Substitutions in a minibinder against Paenibacillus thioredoxin

The surface our binder covers on its target, a thioredoxin from Paenibacillus, has three parts: a loop carrying a proline and a phenylalanine, a helical stretch with several aliphatic side chains, and a second loop offering charged side chains and backbone groups for hydrogen bonding. The binder is a 94-residue miniprotein.

Target sequence: MKPVRGQELQAFMPGRPVAAAESRRALYVYSPFCGTCRLAERILALLEQSYPQLAIASVNVLDAAELVQAHRIESVPCLLLWGEDTPERESEPEKIYAFHSVTYMYERLKGGGLL

Starting binder sequence: SVLEKLEKVLKKSDIPSKETAKEVEKILKKYFYPKYGVDMKLDLEYDDDGEPYLELSFYVYYDENGEDGAEYNRSRYKSNKEFLDILKEVIESN

This is the structural model for those sequences.
Amino acid sequence: MKPVRGQELQAFMPGRPVAAAESRRALYVYSPFCGTCRLAERILALLEQSYPQLAIASVNVLDAAELVQAHRIESVPCLLLWGEDTPERESEPEKIYAFHSVTYMYERLKGGGLL
Amino acid sequence: SVLEKLEKVLKKSDIPSKETAKEVEKILKKYFYPKYGVDMKLDLEYDDDGEPYLELSFYVYYDENGEDGAEYNRSRYKSNKEFLDILKEVIESN
């Protein structure tokens, strides 16, 4: 996963168009204090290795208070997904808080149009 | 430095206490809220066997008044030295 911070986060804020330079439709939000985030990271890393088109970005929630406020993210780990029908990020992303297994997450990503 | 203050409190004993929770919470709030906009909370709690642990959570508020928001990371630490090691890693990496 590609870590993002600072100004790079602006591409994931509500009402921002998905420019050609930033086409990622998946943002993983985590905390360094979060024990369950390690498992979620492994699941997403395995999926990204198998399906490089996923192109998942990641952000430390401590660096992302504005993003958390804007999307009303309720906990970590959290995966934000923008579907094909939200190319300009004007629609709210889907927020996934459950990371049960590689198979579960595969089906969620497929259902969201990222696979 | 913030790490020196944390070490002074957390190295006094390895066993979590209410006084440790209060002192460390004040240090964490003073460091993290101005820097990240994140409000740290640290409480002394007890597990089912009656053993004490520090419970770390932090809040990101959706409004300026801090009246609406979300709580993150109810992490548990039974060792003050283990908690200090994690705090060092987080603070030094940011």
């Amino acid at each position: 996963m590609k870590p993002v911070r600072g100004q790079e986060l602006q591409a994931f804020m509500p009402g921002r168009p998905v420019a050609a330079a930033e086409s990622r439709r998946a943002l993983y939000v985590y905390s360094p204090f979060c024990g369950t985030c390690r498992l979620a990271e492994r699941i997403l890393a395995l999926l990204e290795q198998s399906y490089p088109q996923l192109a998942i970005a990641s952000v430390n929630v401590l660096d992302a208070a504005e993003l958390v406020q804007a999307h009303r993210i309720e906990s970590v780990p959290c995966l934000l997904l923008w579907g094909e029908d939200t190319p300009e990020r004007e629609s709210e992303p889907e927020k996934i808080y459950a990371f049960h297994s590689v198979t579960y997450m595969y089906e969620r990503l497929k259902g969201g149009g990222l696979l | 430095s913030v790490l020196e203050k944390l070490e002074k409190v957390l190295k006094k004993s390895d066993i979590p206490s209410k006084e440790t929770a209060k002192e460390v919470e004040k240090i964490l709030k003073k460091y993290f809220y101005p820097k990240y906009g994140v409000d740290m909370k640290l409480d002394l709690e007890y597990d089912d066997d009656g053993e004490p642990y520090l419970e770390l959570s932090f809040y990101v508020y959706y409004d300026e008044n801090g009246e609406d928001g979300a709580e993150y990371n109810r992490s548990r630490y039974k060792s003050n030295k283990e908690f200090l090691d994690i705090l060092k890693e987080v603070i030094e990496s940011n």

Every structure and binding outcome here comes from computational prediction, and none has been measured.

At the start, binder residues M40, L56, N73, I86, L87 and V90 gather around target F33. Binder Y36, V38, F58 and V60 lie against the helical stretch, while binder Y62, D68, A70 and Y72 meet the target loop running from R72 to V76. Every substitution is made in the binder, and each variant is built on the running best and compared with it, beginning with the starting design.

1. Q: Would the Y62V/N73Y variant hurt the binder's grip on the target? A: Yes, it is predicted to weaken binding greatly. In the running best, loop residue Y62 rests against target R72 and hydrogen-bonds to the backbone of target I73, while binder N73, on strand 3, touches target F33. The variant cannot be placed reliably on the target, and we cannot divide the blame between its substitutions. Neither is kept.

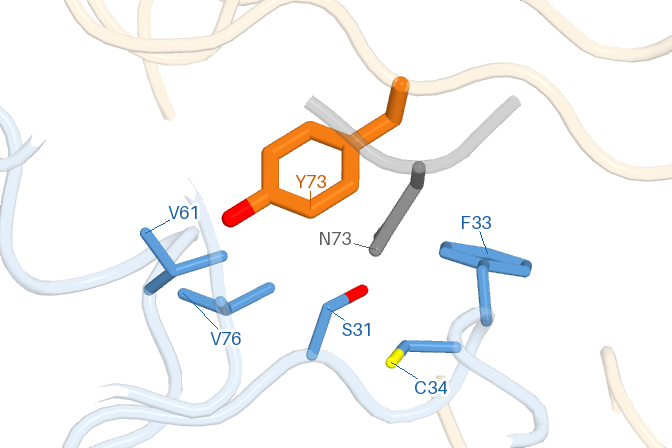
N73Y near target F33, C34 and V76, with the old side chain gray, the new one orange and target residues blue. Each close-up shows one of several predicted models, with close polar atoms joined by dashes; some don't hold up in repeat predictions, and the text doesn't count them.

2. Q: What's the binding outcome of V38A/Y62N? A: A predicted reduction, so the starting design stays. Both loop side chains shrink: alanine offers less to target L62 than valine does, and asparagine lacks the ring that tyrosine can lay against target R72. Either loss could matter, but the variant's modelled position is too uncertain to show new contacts.

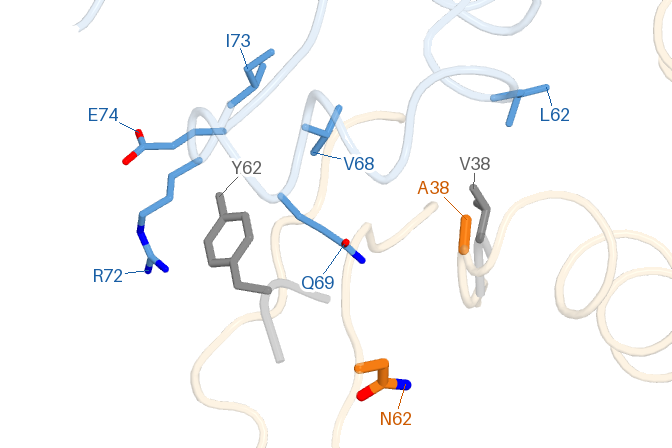
V38A/Y62N laid onto the earlier design's pose, with target L62, R72 and I73.

3. Q: Would you expect D68E to help this binder engage the target? A: No, predicted engagement seems unaffected. Aspartate in this binder loop forms a salt bridge with target R72, and so does glutamate. The charge is the same, and the loop apparently absorbs the extra length. The running best keeps D68.

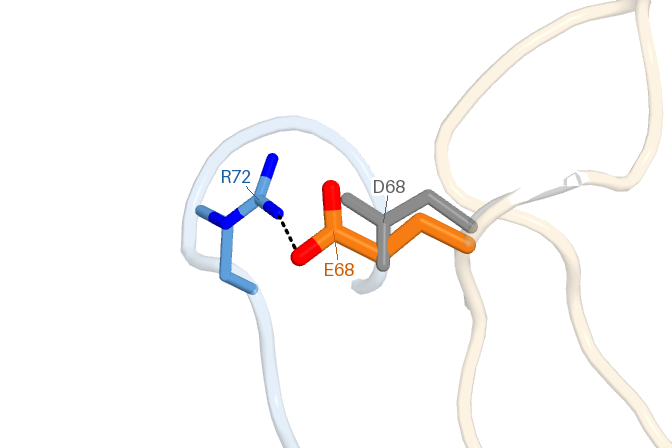
D68E beside target R72.

4. Q: Does V90I reduce the binder's affinity for the target? A: Yes, it reduces the predicted affinity and is dropped. Binder V90, on helix 3, nestles against target P32 and F33. Isoleucine is just one carbon larger, so space may be tight here, although there is no dependable model of the variant complex to confirm it.

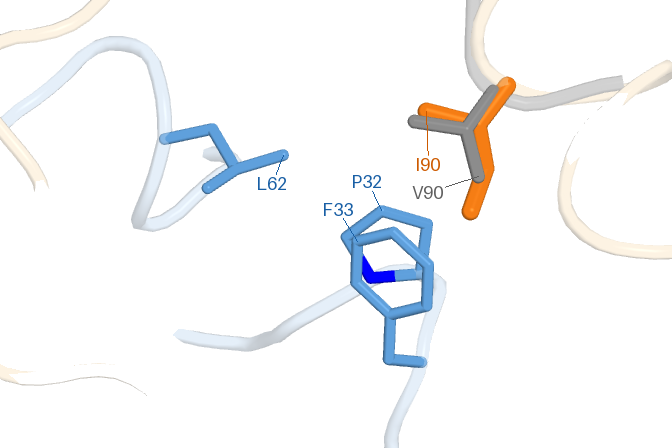
V90I with target P32, F33 and L62.

5. Q: Could A70G/N73D give the binder a tighter hold on the target? A: No, the modelled hold stays similar. On strand 3, glycine gives up alanine's contact with target E74. Aspartate trades asparagine's contact with target F33 for a hydrogen bond to target S31 and packing against target C34 and V76. Elsewhere, binder F32 replaces V38 against target L62, and binder F58 reaches target F33. Gains and losses may cancel, and neither substitution is carried forward.

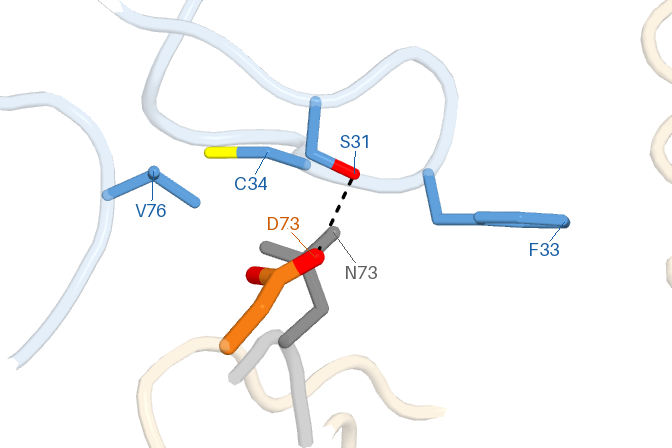
N73D among target S31, F33, C34 and V76.

6. Q: Would the Y77F variant hurt the binder's grip? A: No, binding is expected to hold steady. Binder Y77, on strand 3, only grazes target F33, and phenylalanine makes no lasting contact, so the hydroxyl seems to contribute little. Binder N73 also slips off target F33 without evident cost. The running best is unchanged.

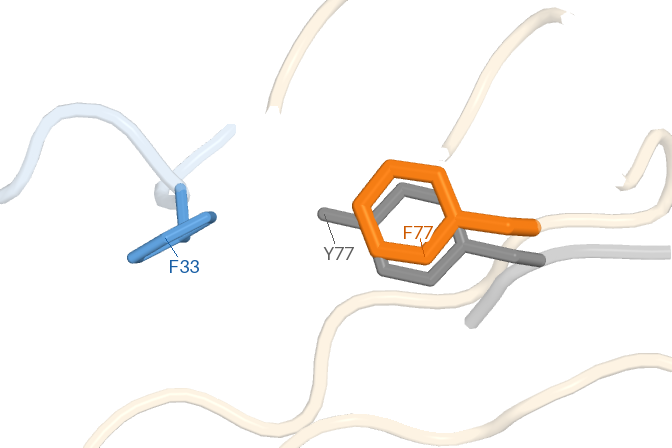
Y77F near target F33.

7. Q: What's the binding outcome of F58W? A: No meaningful shift in the prediction. On strand 2, phenylalanine lies against target S31, V61 and L62. Tryptophan exchanges target L62 for F33, which binder N73 no longer touches. A larger ring apparently fits without adding anything, and it is not adopted.

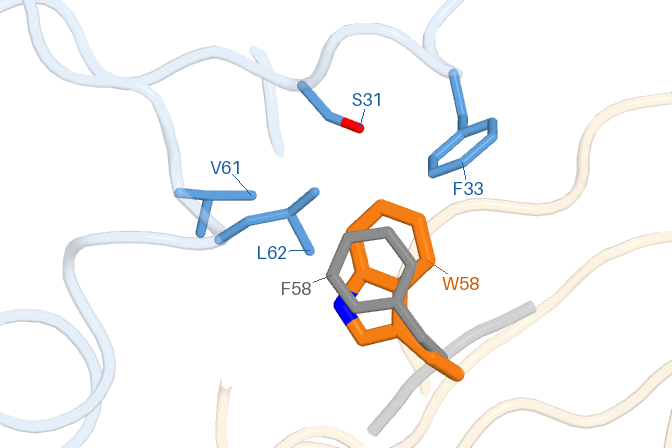
F58W with target S31, F33, V61 and L62.

8. Q: Would you expect F58M/I86K to help this binder engage the target? A: Yes, it is predicted to help, and this variant becomes the running best. Methionine leaves the phenylalanine's partners, target S31, V61 and L62, for target F33. On helix 3, lysine keeps isoleucine's contact with target F33 and adds a hydrogen bond to the backbone of target P32, a natural role for a long carbon chain ending in an amine. Binder F32 now meets target F33 and L62, while binder Y72 loses its hydrogen bond to target I73 and its packing on target I73 and E74. Because the substitutions arrive together, neither gets sole credit.

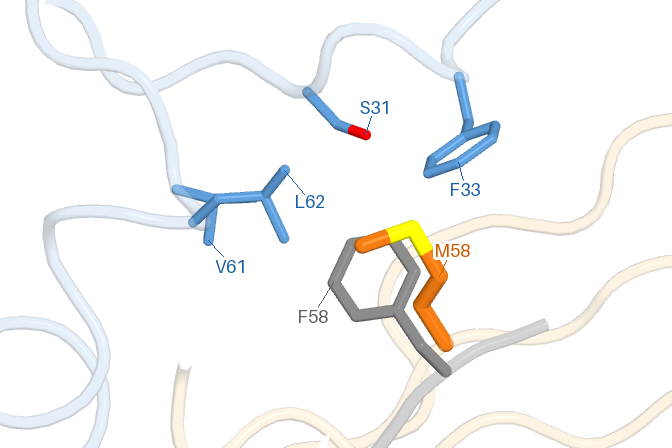
F58M with target S31, F33, V61 and L62.

9. Q: Does V60Y/V90F reduce the binder's affinity? A: Yes, computed affinity falls sharply, and both valines stay. On strand 2, binder position 60 shifts from target V68 and Q69 to A65 and V68. On helix 3, position 90 keeps target P32 and F33 and adds target L62, which binder F32 loses. Binder N73 and S75 even gain hydrogen bonds to the backbone of target F33. These contacts do not explain the fall, though crowding by the larger rings is possible.

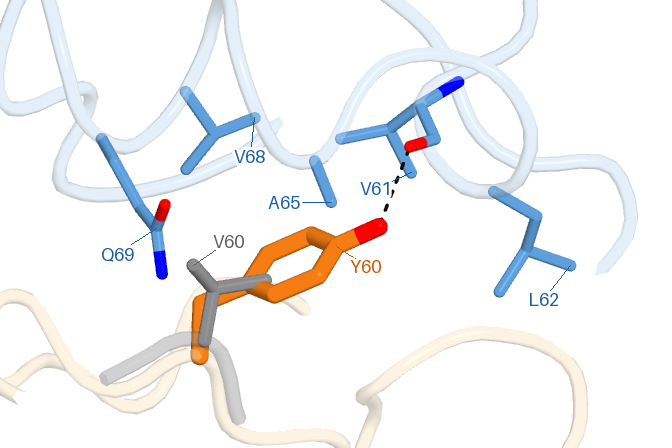
V60Y facing target A65, V68 and Q69.

10. Q: Could Y36I give the binder a tighter hold? A: No, a looser hold is predicted, so tyrosine stays. Either side chain reaches target L62 from helix 2. With isoleucine, however, binder F32 loses target F33 and L62, and binder V38 also loses target L62. The tyrosine may help hold its neighbors in place.

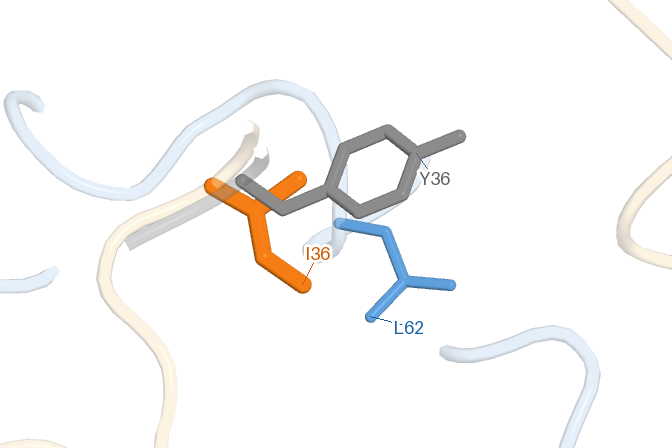
Y36I beside target L62.

11. Q: Would the G37F variant hurt the binder's grip? A: No, it would improve the predicted grip, and it joins the running best. Glycine in this loop only brushes target A65, whereas phenylalanine spreads over target A65, E66 and Q69. Binder K35 gains packing and a salt bridge with target E66, and binder M58 reaches target L62 as binder Y36 and V38 leave it. Covering more of the target helix plausibly accounts for the gain.

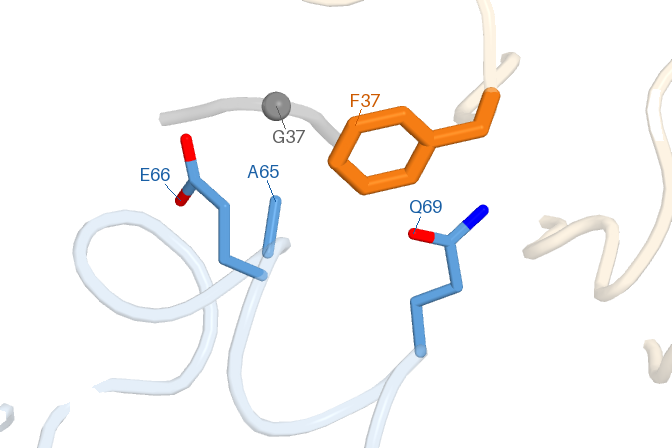
G37F with target A65, E66 and Q69, the old binder laid onto the new pose.

12. Q: What's the binding outcome of K86Y? A: A large predicted reduction, with no trustworthy bound arrangement. From helix 3, lysine lies along target F33 and hydrogen-bonds to the backbone of target P32. A rigid, bulky tyrosine may be unable to fit the same space. The running best keeps K86.

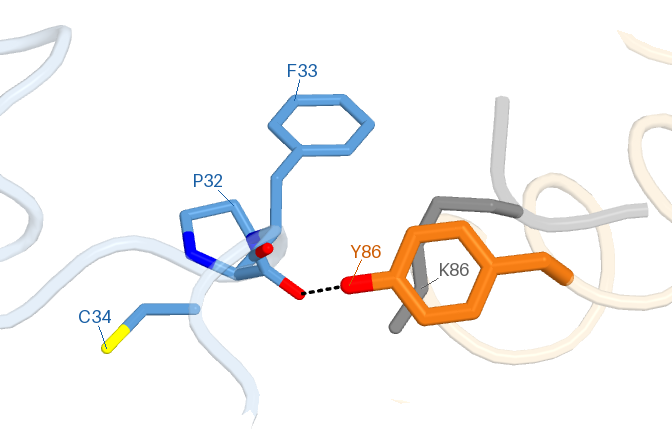
K86Y near target P32, F33 and C34.

13. Q: Would you expect Y72I to help this binder engage the target? A: Yes, by the prediction it should help, and it is carried forward. Like tyrosine, isoleucine on strand 3 touches target V61 and S75 and pairs backbone to backbone with target V76. It gives up packing on target V76 but adds a backbone hydrogen bond to target S75. Binder Y36 and V38 return to target L62, while binder K35 leaves target E66 and binder F37 leaves target A65. Beta-branched residues favor strands, so isoleucine may steady the backbone pairing.

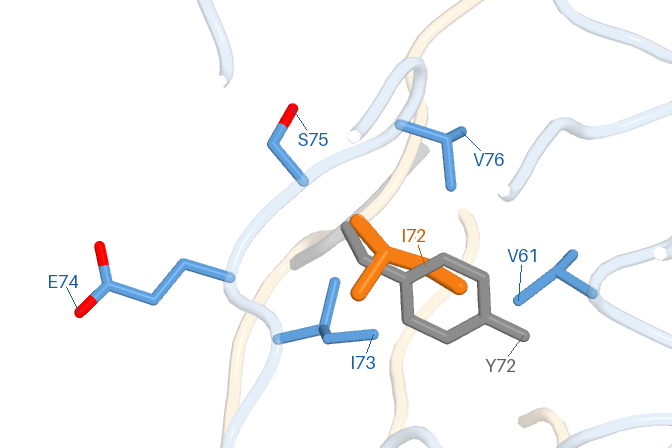
Y72I alongside target V61, S75 and V76.

14. Q: Does A70V reduce the binder's affinity? A: Yes, it greatly reduces the predicted affinity, so alanine stays. Both side chains touch target E74 from strand 3, but with valine, binder I72 loses target V61 and binder V38 loses target L62. The added bulk may lever the binder away from these hydrophobic partners.

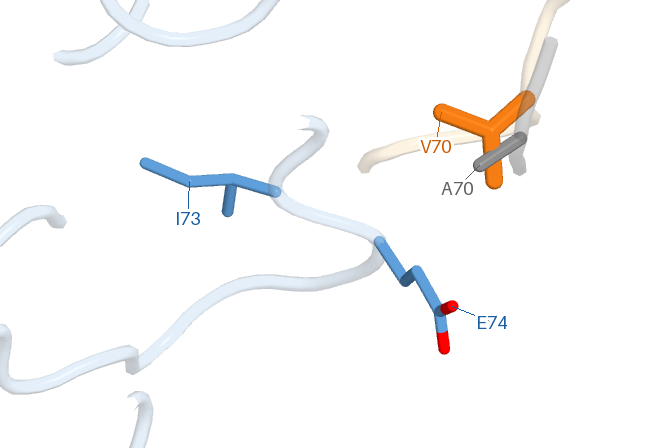
A70V next to target I73 and E74.

15. Q: Could D14N give the binder a tighter hold? A: No, the computed hold stays similar. Neither aspartate nor asparagine in this loop makes a lasting contact with the target, and the negative charge appears dispensable. The running best stays as it is.

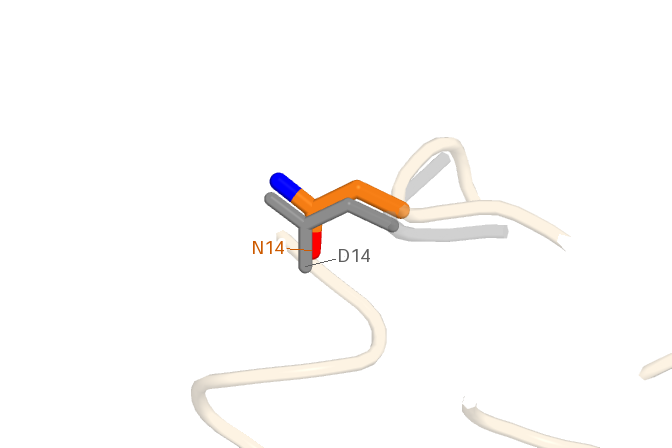
D14N, with no target residue close enough to be drawn.

16. Q: Would the I15K variant hurt the binder's grip? A: Yes, it is expected to weaken binding, and it is set aside. This loop position has no stable target contact before or after, and the only interface change, binder I72 meeting target E74, does not explain the loss. Perhaps replacing a hydrophobic side chain with a charged one disturbs the binder's own fold.

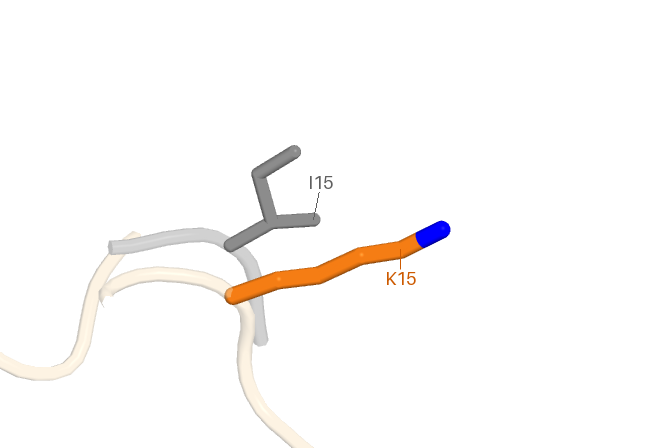
I15K, with no target residue near enough to appear.

17. Q: What's the binding outcome of M58V/I72L? A: A reduction in modelled binding, and neither substitution is kept. On strand 2, the shorter valine loses methionine's contact with target F33 and merely skims target L62. On strand 3, leucine retains packing on target S75 and backbone pairing with target V76, but trades target V61 and the hydrogen bond to target S75 for target V68, I73 and E74. Binder K35 and V38 reach target A65, and binder F37 reaches target Q69. Meanwhile, binder Y36 and V38 leave target L62, and binder Y61 loses its backbone hydrogen bond to target Q69. The interface seems to slide, and either substitution could be responsible.

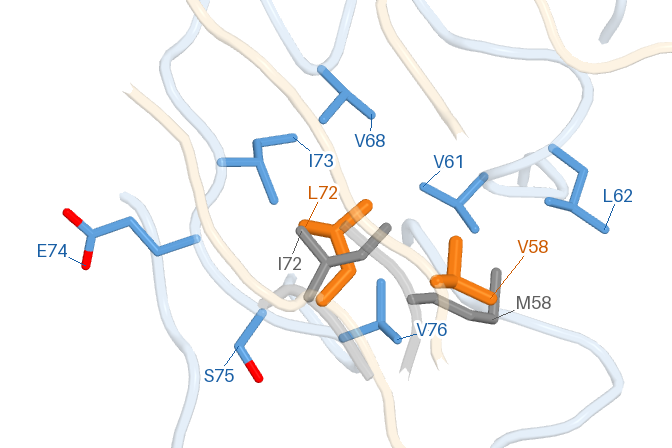
M58V/I72L with target V61, L62, V68 and I73 through V76.

18. Q: Would you expect M58F/V60W to help this binder engage the target? A: No, it is predicted to hinder engagement severely, and the running best stands. Binder M58 and V60, on strand 2, touch target F33 and V68 respectively, and with rings at both positions no credible complex emerges. Since the starting design accommodates F58, suspicion leans toward the tryptophan, but this variant does not isolate it.

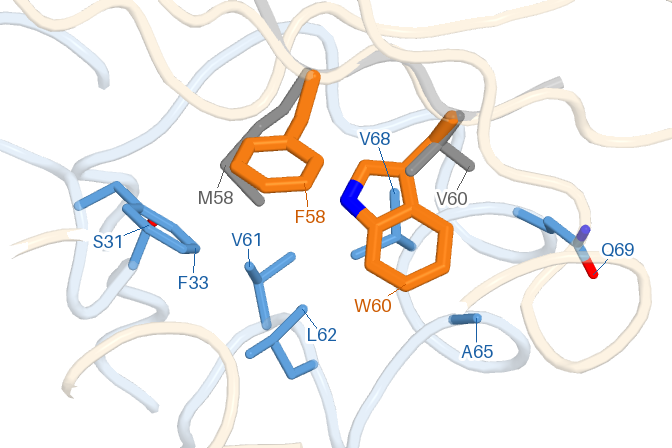
M58F/V60W laid onto the earlier design's pose, with target F33, V61, L62 and V68.

The best design overall carries G37F/F58M/Y72I/I86K, and its predicted binding is far better than that of the start, with a confidently modelled interface.

Final binder sequence: SVLEKLEKVLKKSDIPSKETAKEVEKILKKYFYPKYFVDMKLDLEYDDDGEPYLELSMYVYYDENGEDGAEINRSRYKSNKEFLDKLKEVIESN

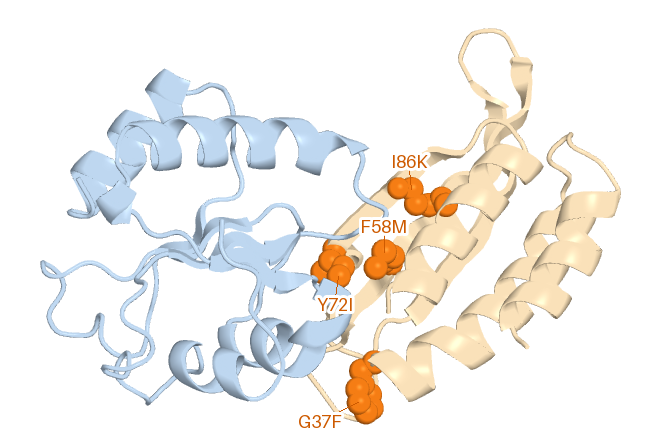
The whole final complex, with the target pale blue, the binder pale orange and the side chains that differ from the start as orange spheres.

So what does this target want from a binder? The predictions favor a largely hydrophobic enclosure for target F33, built from binder F32, L56, M58, K86, L87 and V90. Flexible methionine at 58 and lysine at 86 are favored as a pair, with the lysine also bonding to the backbone of target P32. Along the helical stretch, they favor binder Y36 and V38 against target L62, and a compact V60 against target V68. Phenylalanine is preferred to glycine at binder position 37, although its contacts do not persist in the final model.

At the other target loop, the predictions favor isoleucine at binder position 72, with backbone hydrogen bonds to target S75 and V76, and a small residue at binder position 70. Binder Y62 lies against target R72, and either acidic side chain at binder position 68 supplies the salt bridge.

The predictions argue against extra bulk at binder positions 70 and 90, tyrosine at 86, isoleucine at 36 and lysine at 15, even though that position lies off the interface. Large rings at binder position 60 and smaller replacements for binder Y62 also look best avoided, though the evidence against them comes only from paired substitutions.